Interviewer: How does an antibody grip a site where a small oily patch lies among charged side chains that favor water? That is the problem this bacterial DUF4242 domain-containing protein poses.

Target sequence: MPKYIIEREIPGAGSLSQQDLQAISQKSCSILNSMGPRIQWLESYVTDDKVYCVYIAPDEATIRAHAEQGDFPANCVSQVRSVIDPTTAE

Starting antibody Fv: VH: QVQLQQSGPRLVRPSQTLSLTCAISGDSVSKKFIFWSWIRQSPSRGLEWLGRTIWESSWRNKYAVSVESRITVNPDTSRNQFTLQLNSVTPEDTALYYCARSQRVKFRDGYFDYWGQGTLVTVSS VL: QSALTQPASVSGSPGQSITISCTGTSSDIEYLSGFHWYQQHPDKAPKVLLYENSKRPSGVSSRFSGSKSGNTASLTISGLQAEDQADYHCQSYDLTRNVVFGGGTKLTVL

Folding the sequences together gives this model.
Amino acid sequence: MPKYIIEREIPGAGSLSQQDLQAISQKSCSILNSMGPRIQWLESYVTDDKVYCVYIAPDEATIRAHAEQGDFPANCVSQVRSVIDPTTAE
Amino acid sequence: QVQLQQSGPRLVRPSQTLSLTCAISGDSVSKKFIFWSWIRQSPSRGLEWLGRTIWESSWRNKYAVSVESRITVNPDTSRNQFTLQLNSVTPEDTALYYCARSQRVKFRDGYFDYWGQGTLVTVSS
Amino acid sequence: QSALTQPASVSGSPGQSITISCTGTSSDIEYLSGFHWYQQHPDKAPKVLLYENSKRPSGVSSRFSGSKSGNTASLTISGLQAEDQADYHCQSYDLTRNVVFGGGTKLTVL
Repeated sequence: MPKYIIEREIPGAGSLSQQDLQAISQKSCSILNSMGPRIQWLESYVTDDKVYCVYIAPDEATIRAHAEQGDFPANCVSQVRSVIDPTTAE
Repeated sequence: QVQLQQSGPRLVRPSQTLSLTCAISGDSVSKKFIFWSWIRQSPSRGLEWLGRTIWESSWRNKYAVSVESRITVNPDTSRNQFTLQLNSVTPEDTALYYCARSQRVKFRDGYFDYWGQGTLVTVSS
Repeated sequence: QSALTQPASVSGSPGQSITISCTGTSSDIEYLSGFHWYQQHPDKAPKVLLYENSKRPSGVSSRFSGSKSGNTASLTISGLQAEDQADYHCQSYDLTRNVVFGGGTKLTVL
């Protein structure tokens, strides 16, 4: 099943409190539970003004359906073609 | 300074389409993280949010469930305005209609900081 | 029926303090954005008094204060004045982030 990276433009994201991040995460999990097992949230990276989310899903439409239900930004949705790390150099 | 100027007909017949326009000055309809909403008010229902549009990387619309099947909110960047279309109106759609602006900051949705002047729309034969 | 419940009316005398409540449910209201409060005089658009439960925009008197406890937001007006006679609306967001207004409260100054 394909992996996607979603860029979300959220000015000030890096200063969200732990309680805010927990509430946002709980909302995302609730939506994902209602959408079933074909969409999985792996992790998200919270930066100063953007959040980069990593998902497994069958297609981009499923990624955008999740975003619509939670009214989350989905500024760019990119399918992961490869993953590389230092072991790839070996 | 942001100003919202409403225009549109004040009398609409049942089953027709209500169309209102909100012209924006001092801001841009395509400014990121700004929501452009339509809200109506009647004695029996109070303030009722109808729907909104926002530009992020594309236009995204949301509508209240009560009108979702009949409503369209359209941004127009060339005229710097946004419109309400409400199809198949009945006398229960008689209300004072407002356009209004709000902002999203840090994933929090803000208050309505600018409102149009209001347009009283009557739906009757 | 609104997901936010306000009393239909409240009254007070000049100089007194009054409190208007706004109660939601955790099953219907997303509390991340907080509660916003508006004052509306006859024939005028609503004007914001408080946002995010207790914050005041520039130009709003410190006689207006707010708080939230559990599912209930409160607007308090101290030193009640004749010009405070108006309708007061609370507003927040539901679980899908649609806008929700309370039914409104008519304040009468006796």

Designer: Every structure and binding outcome here comes from computation, not experiment. H: and L: mark the binder's heavy and light chains, each numbered sequentially, while target residues have no prefix. Initially, H:F107 rests on the oily I10, I24 and F72, and several arginines surround D71. Each mutant is built on, and compared with, the best design so far, the reference.

Interviewer: H:R52 in CDR-H2 forms a salt bridge with D71, and L:L32 in CDR-L1 lies against D20 and I24. After H:R52H and L:L32T, is binding more or less avid?

Designer: Far less avid, the prediction says, with no reliable bound arrangement. Shorter, mostly neutral histidine probably cannot keep the bridge, though threonine's smaller nonpolar surface could also matter.

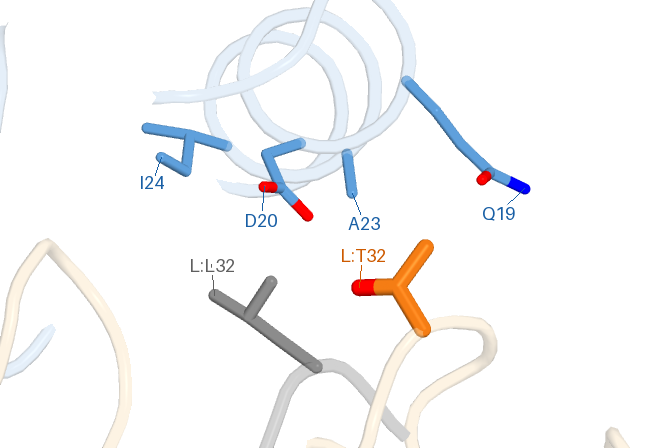
L:L32T near D20 and I24, with the old side chain gray, the new one orange and target residues blue. These views use one predicted model apiece and draw its polar contacts as dashes; some don't hold up in repeat predictions, and the text doesn't count them.

Interviewer: H:R60 in CDR-H2 and H:R104 in CDR-H3 both pair with D71, the latter also hydrogen-bonding to its backbone. True or false: H:R60L with H:R104K binds less tightly than the reference.

Designer: True, much less tightly in the model, which finds no dependable fit. Leucine drops a charge and lysine offers fewer hydrogen bonds, so either might loosen the hold on D71.

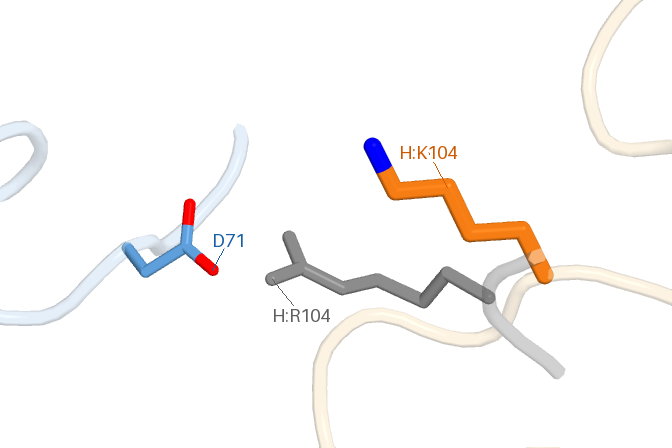
H:R104K beside the target's D71.

Interviewer: H:E56 in CDR-H2 touches P73. Would H:E56D, together with H:R104Y at that D71 partner, make binding worse or better?

Designer: Worse, as predicted here, and the placement is uncertain. Losing arginine's charge is a plausible cause, but so is shortening the acid.

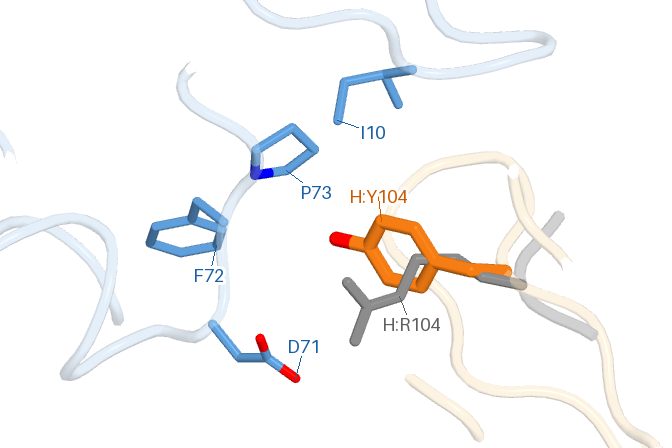
H:R104Y with I10, D71, F72 and P73.

Interviewer: H:F33 in CDR-H1 covers E9 and P11. H:K106 in CDR-H3 touches G12 and hydrogen-bonds to S15 and P11's backbone. More or less avid after H:F33M and H:K106R?

Designer: Far less, by the computation. With no trustworthy pose, contacts cannot tell us whether the missing ring or the bulkier cation is responsible.

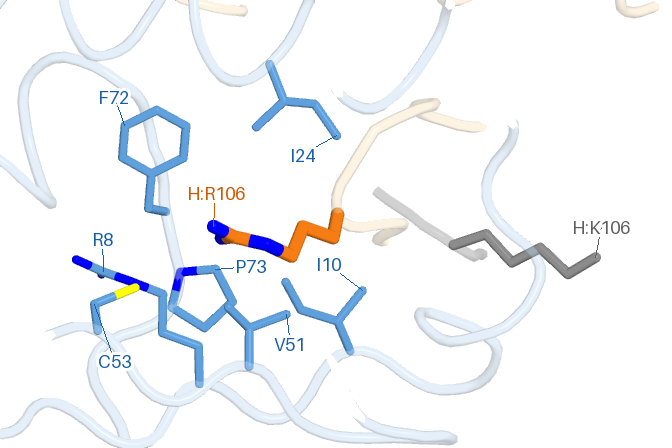
H:K106R laid onto the reference pose, with R8, I10, I24 and F72.

Interviewer: Now H:K106G comes with H:R108M, replacing a CDR-H3 arginine paired with D20. True or false: this binds less tightly.

Designer: True, predicted binding falls, and no clear pose emerges. Two positive charges go, and glycine may slacken the loop, but their effects cannot be separated.

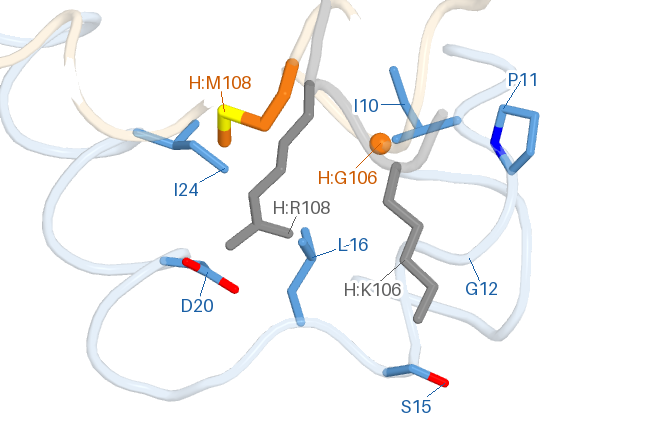
H:K106G and H:R108M near P11, G12, S15 and D20.

Interviewer: In CDR-L3, L:L95 makes a backbone hydrogen bond to K27, while L:N98 has no lasting contact. Would L:L95I with L:N98P be worse or better?

Designer: Far better in the prediction, so both swaps enter the reference. L:I95 keeps that bond and nestles against D20, A23 and I24. H:R104 and L:R97 give up their bonds to D71's backbone, and L:R97 stops packing against K27. Branched isoleucine may fit the helix better, or proline may stiffen the loop; neither earns sole credit.

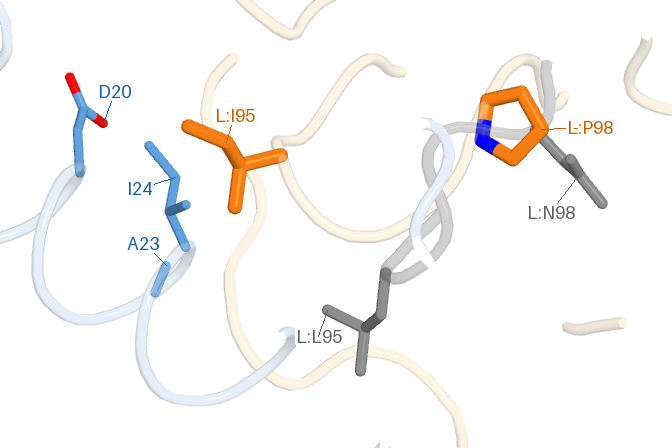
L:L95I and L:N98P with D20, A23 and I24, the old binder laid onto the new pose.

Interviewer: H:E56 still leans on P73 in this reference. After H:E56R, is binding more or less avid?

Designer: Much less, it seems from the model, with no settled pose. Charge reversal in an arginine-rich loop could be disruptive, though the proline contact alone doesn't explain it.

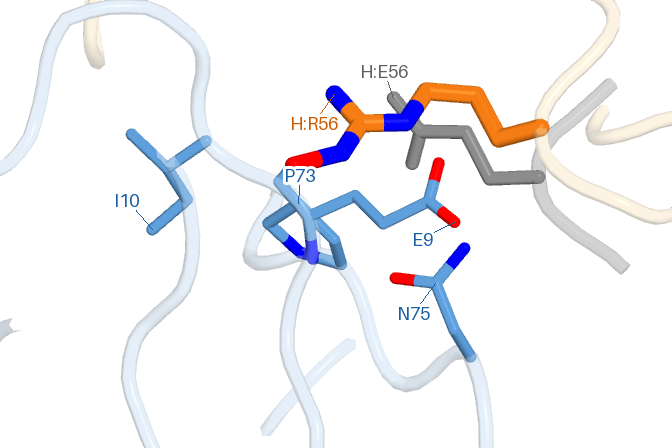
H:E56R near E9, I10, P73 and N75.

Interviewer: H:R60 now lies against D71 and F72, holding D71 by both charge and backbone, while H:R108 pairs with D20. True or false: H:R60S with H:R108M binds less tightly.

Designer: True, by a wide computed margin. Serine only grazes E68 and D71, and methionine finds no stable partner. New contacts with A74, P11 and A23 apparently cannot replace the arginines' interactions.

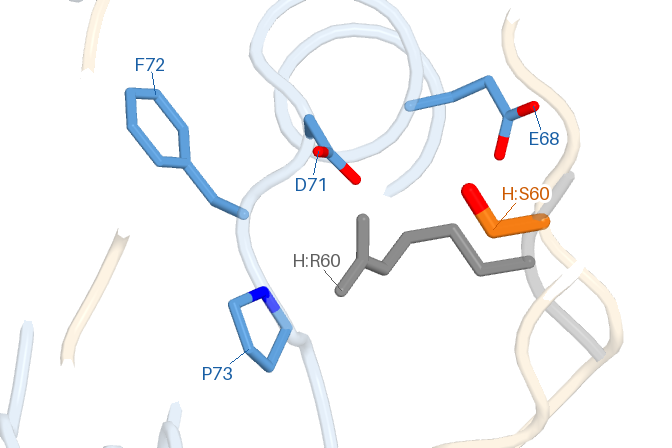
H:R60S with E68, D71, F72 and P73.

Interviewer: H:F33 sits on E9 and P11, and H:F107 on I10, L16, I24 and F72. Would H:F33Y plus H:F107K hurt or help?

Designer: Hurt greatly, the model suggests, leaving no convincing fit. Burying lysine's charge among oily groups is the likely cost, though tyrosine may contribute.

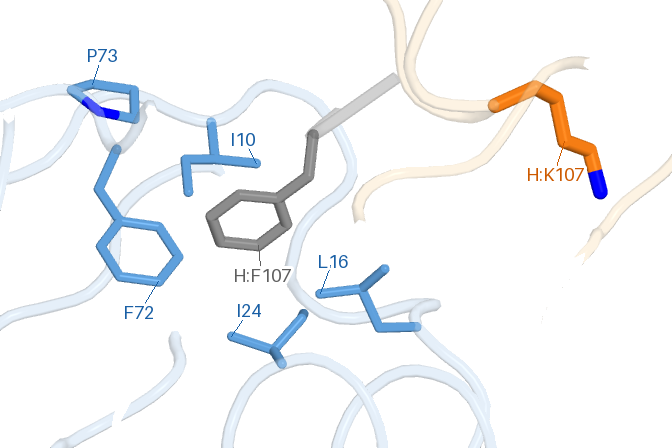
H:F107K laid onto the reference pose, among I10, L16, I24 and F72.

Interviewer: H:R104 now hydrogen-bonds to E9's backbone. More or less avid with H:R104K alone?

Designer: Predicted to be far less avid. Lysine merely brushes P73. Since the charge is preserved, arginine's reach and hydrogen-bonding geometry are probably what count.

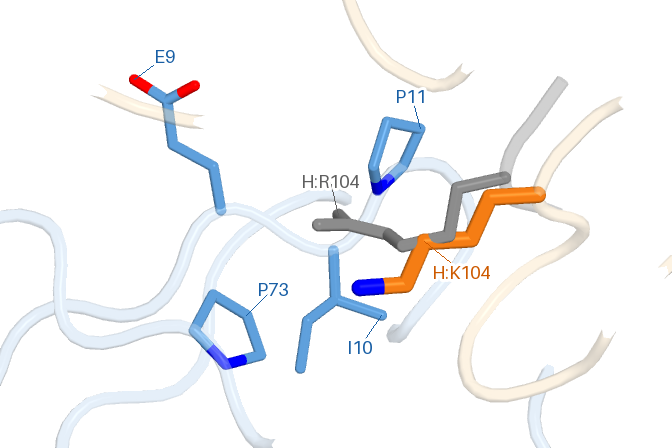
H:R104K near E9, I10, P11 and P73.

Interviewer: H:F33N replaces the ring over E9 and P11, and H:S57G replaces a CDR-H2 serine that touches N75 and bonds to its backbone. True or false: binding loosens.

Designer: True, modelled binding is weaker. Asparagine keeps only P11, and glycine scarcely meets N75. Reduced packing at either position may outweigh the new backbone bonds from H:E56 to N75 and H:K106 to P11.

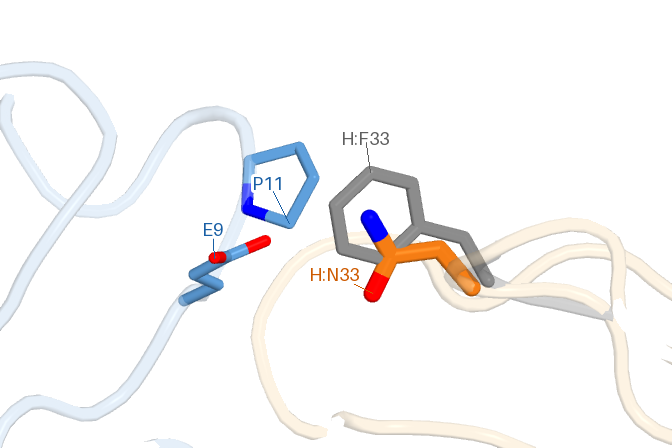
H:F33N beside E9 and P11.

Interviewer: Would H:F107P, at the ring lying in the oily patch, make binding worse or better?

Designer: Far worse in the computation, with no reliable placement. Proline presumably cannot cover the patch as phenylalanine does, and it may also bend CDR-H3.

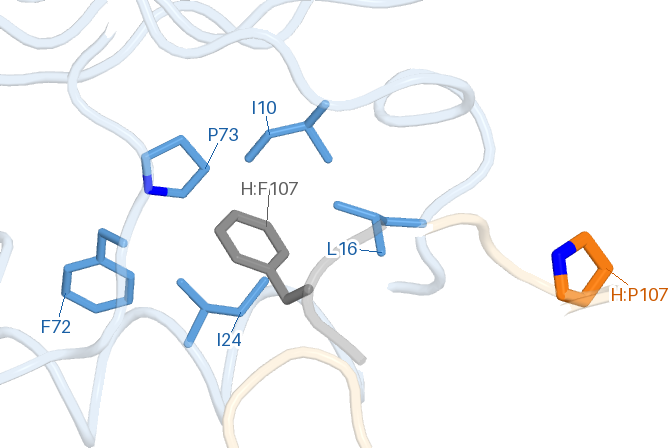
H:F107P laid onto the reference pose, with I10, L16, I24 and F72.

Interviewer: After H:R60T, at the arginine against D71 and F72, is binding more or less avid?

Designer: Expected to be much less. Threonine holds no steady contact, and the framework residue H:K62 also leaves D71. A short, neutral side chain seems unable to engage that acid.

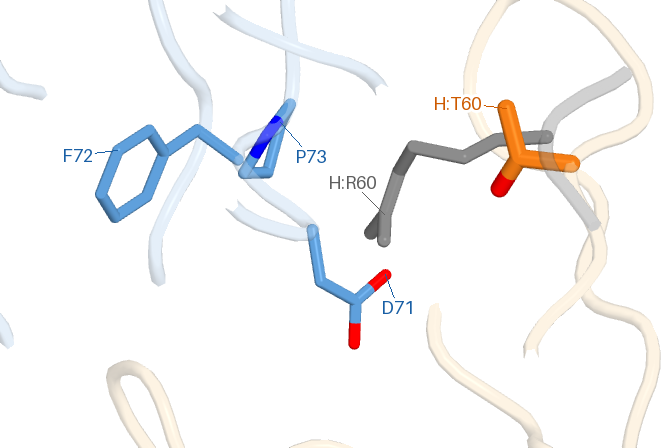
H:R60T near D71, F72 and P73.

Interviewer: True or false: H:R60S alone, at the same D71 partner, binds less tightly than the reference.

Designer: True, and the predicted loss is large. Serine just skims D71, although backbone bonds to N75 and P11 appear elsewhere. So this swap is costly even without H:R108M, probably for the same reason as threonine.

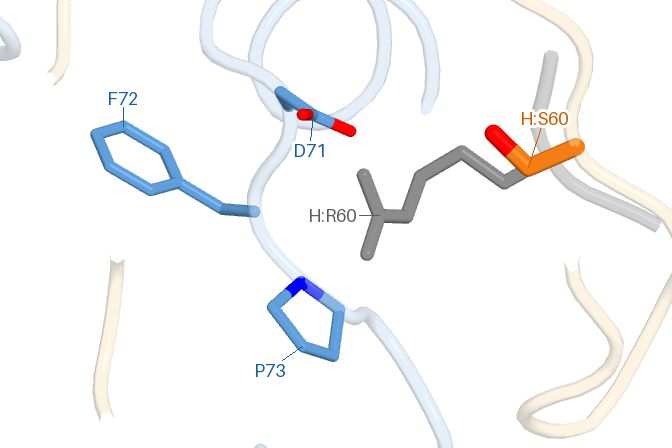
H:R60S beside D71, F72 and P73.

Interviewer: H:K106 lies along G12 and L16 and hydrogen-bonds to S15. Would H:K106W be worse or better?

Designer: Worse, the model says. Tryptophan meets L16 and D20 but lacks the S15 bond. H:R104 regains D71's backbone, while H:R60 loses its salt bridge and H:K62 its contact there. The bulky ring may shift the wider interface.

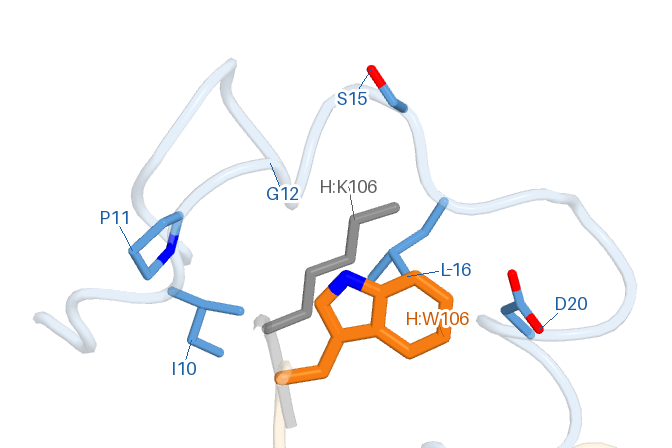
H:K106W with G12, S15, L16 and D20.

Interviewer: Take H:R104K, at the partner of E9's backbone, with L:S33I, at a CDR-L1 position without steady contact. More or less avid?

Designer: Far less, as computed. Lysine again hardly reaches P73, and isoleucine finds no partner. L:T96 gains contact with A23, but L:I95 loses its bond to K27. The lysine probably suffices to explain the drop, given its effect alone.

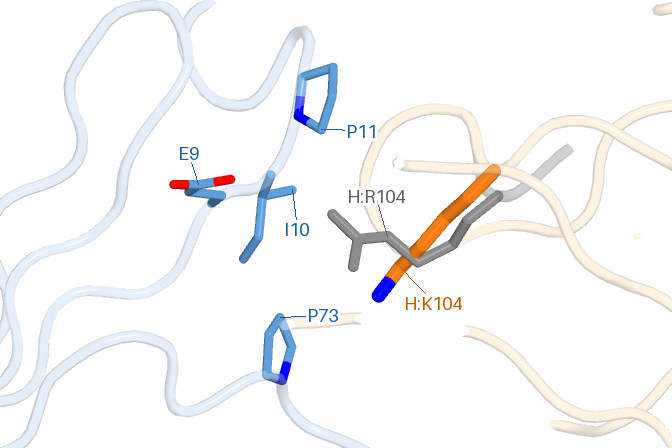
H:R104K with E9, I10, P11 and P73.

Interviewer: H:E56M changes the glutamate against P73. True or false: this mutant binds less tightly.

Designer: True, far less in the prediction, and its pose is unresolved. Neutral methionine and positive arginine both fare poorly, suggesting that glutamate itself matters, though its contacts don't show why.

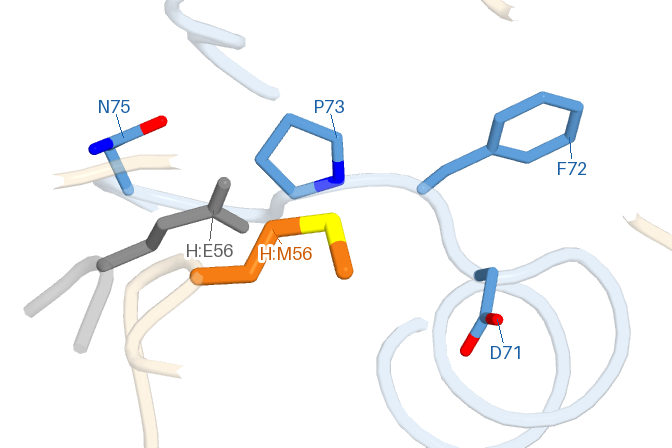
H:E56M near D71, F72, P73 and N75.

Interviewer: L:T96 in CDR-L3 only grazes K27. Would L:T96W make binding worse or better?

Designer: Far better, the model predicts, and it becomes the reference. Tryptophan lies against K27 and S30, probably covering lysine's hydrocarbon stretch with its broad ring. That apparently outweighs L:I95 leaving I24 and H:D109 approaching the like-charged D71.

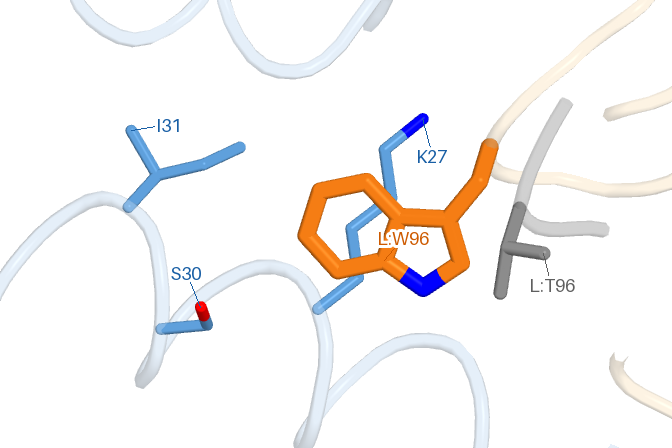
L:T96W beside K27, S30 and I31.

Interviewer: Which design comes out best overall?

Designer: The one carrying L:L95I, L:T96W and L:N98P, predicted to bind far better than the start, with a confidently modelled interface.

Its sequence: VH: QVQLQQSGPRLVRPSQTLSLTCAISGDSVSKKFIFWSWIRQSPSRGLEWLGRTIWESSWRNKYAVSVESRITVNPDTSRNQFTLQLNSVTPEDTALYYCARSQRVKFRDGYFDYWGQGTLVTVSS VL: QSALTQPASVSGSPGQSITISCTGTSSDIEYLSGFHWYQQHPDKAPKVLLYENSKRPSGVSSRFSGSKSGNTASLTISGLQAEDQADYHCQSYDIWRPVVFGGGTKLTVL

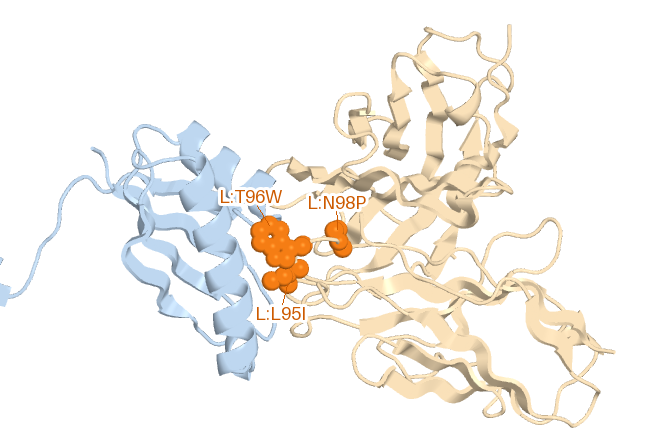
The final complex, target pale blue and binder pale orange, with L:L95I, L:T96W and L:N98P as orange spheres.

Interviewer: So what does this target want from a binder?

Designer: The predictions favor a nonpolar ring at H:F107 for I10, L16, I24 and F72, framed by long polar side chains. They favor arginine at H:R60 for D71 and at H:R104 for E9's backbone, lysine at H:K106 for S15, and glutamate at H:E56. H:R52 and H:F33 also look worth keeping, though they change only in paired swaps.

The predicted gains lie in CDR-L3, facing the helix that carries A23, K27 and S30: a broad aromatic at L:W96, plus L:I95 and L:P98 taken together. Avoid charge or proline in the oily patch, short side chains opposite D71, tryptophan at H:K106, and the assumption that lysine can stand in for arginine.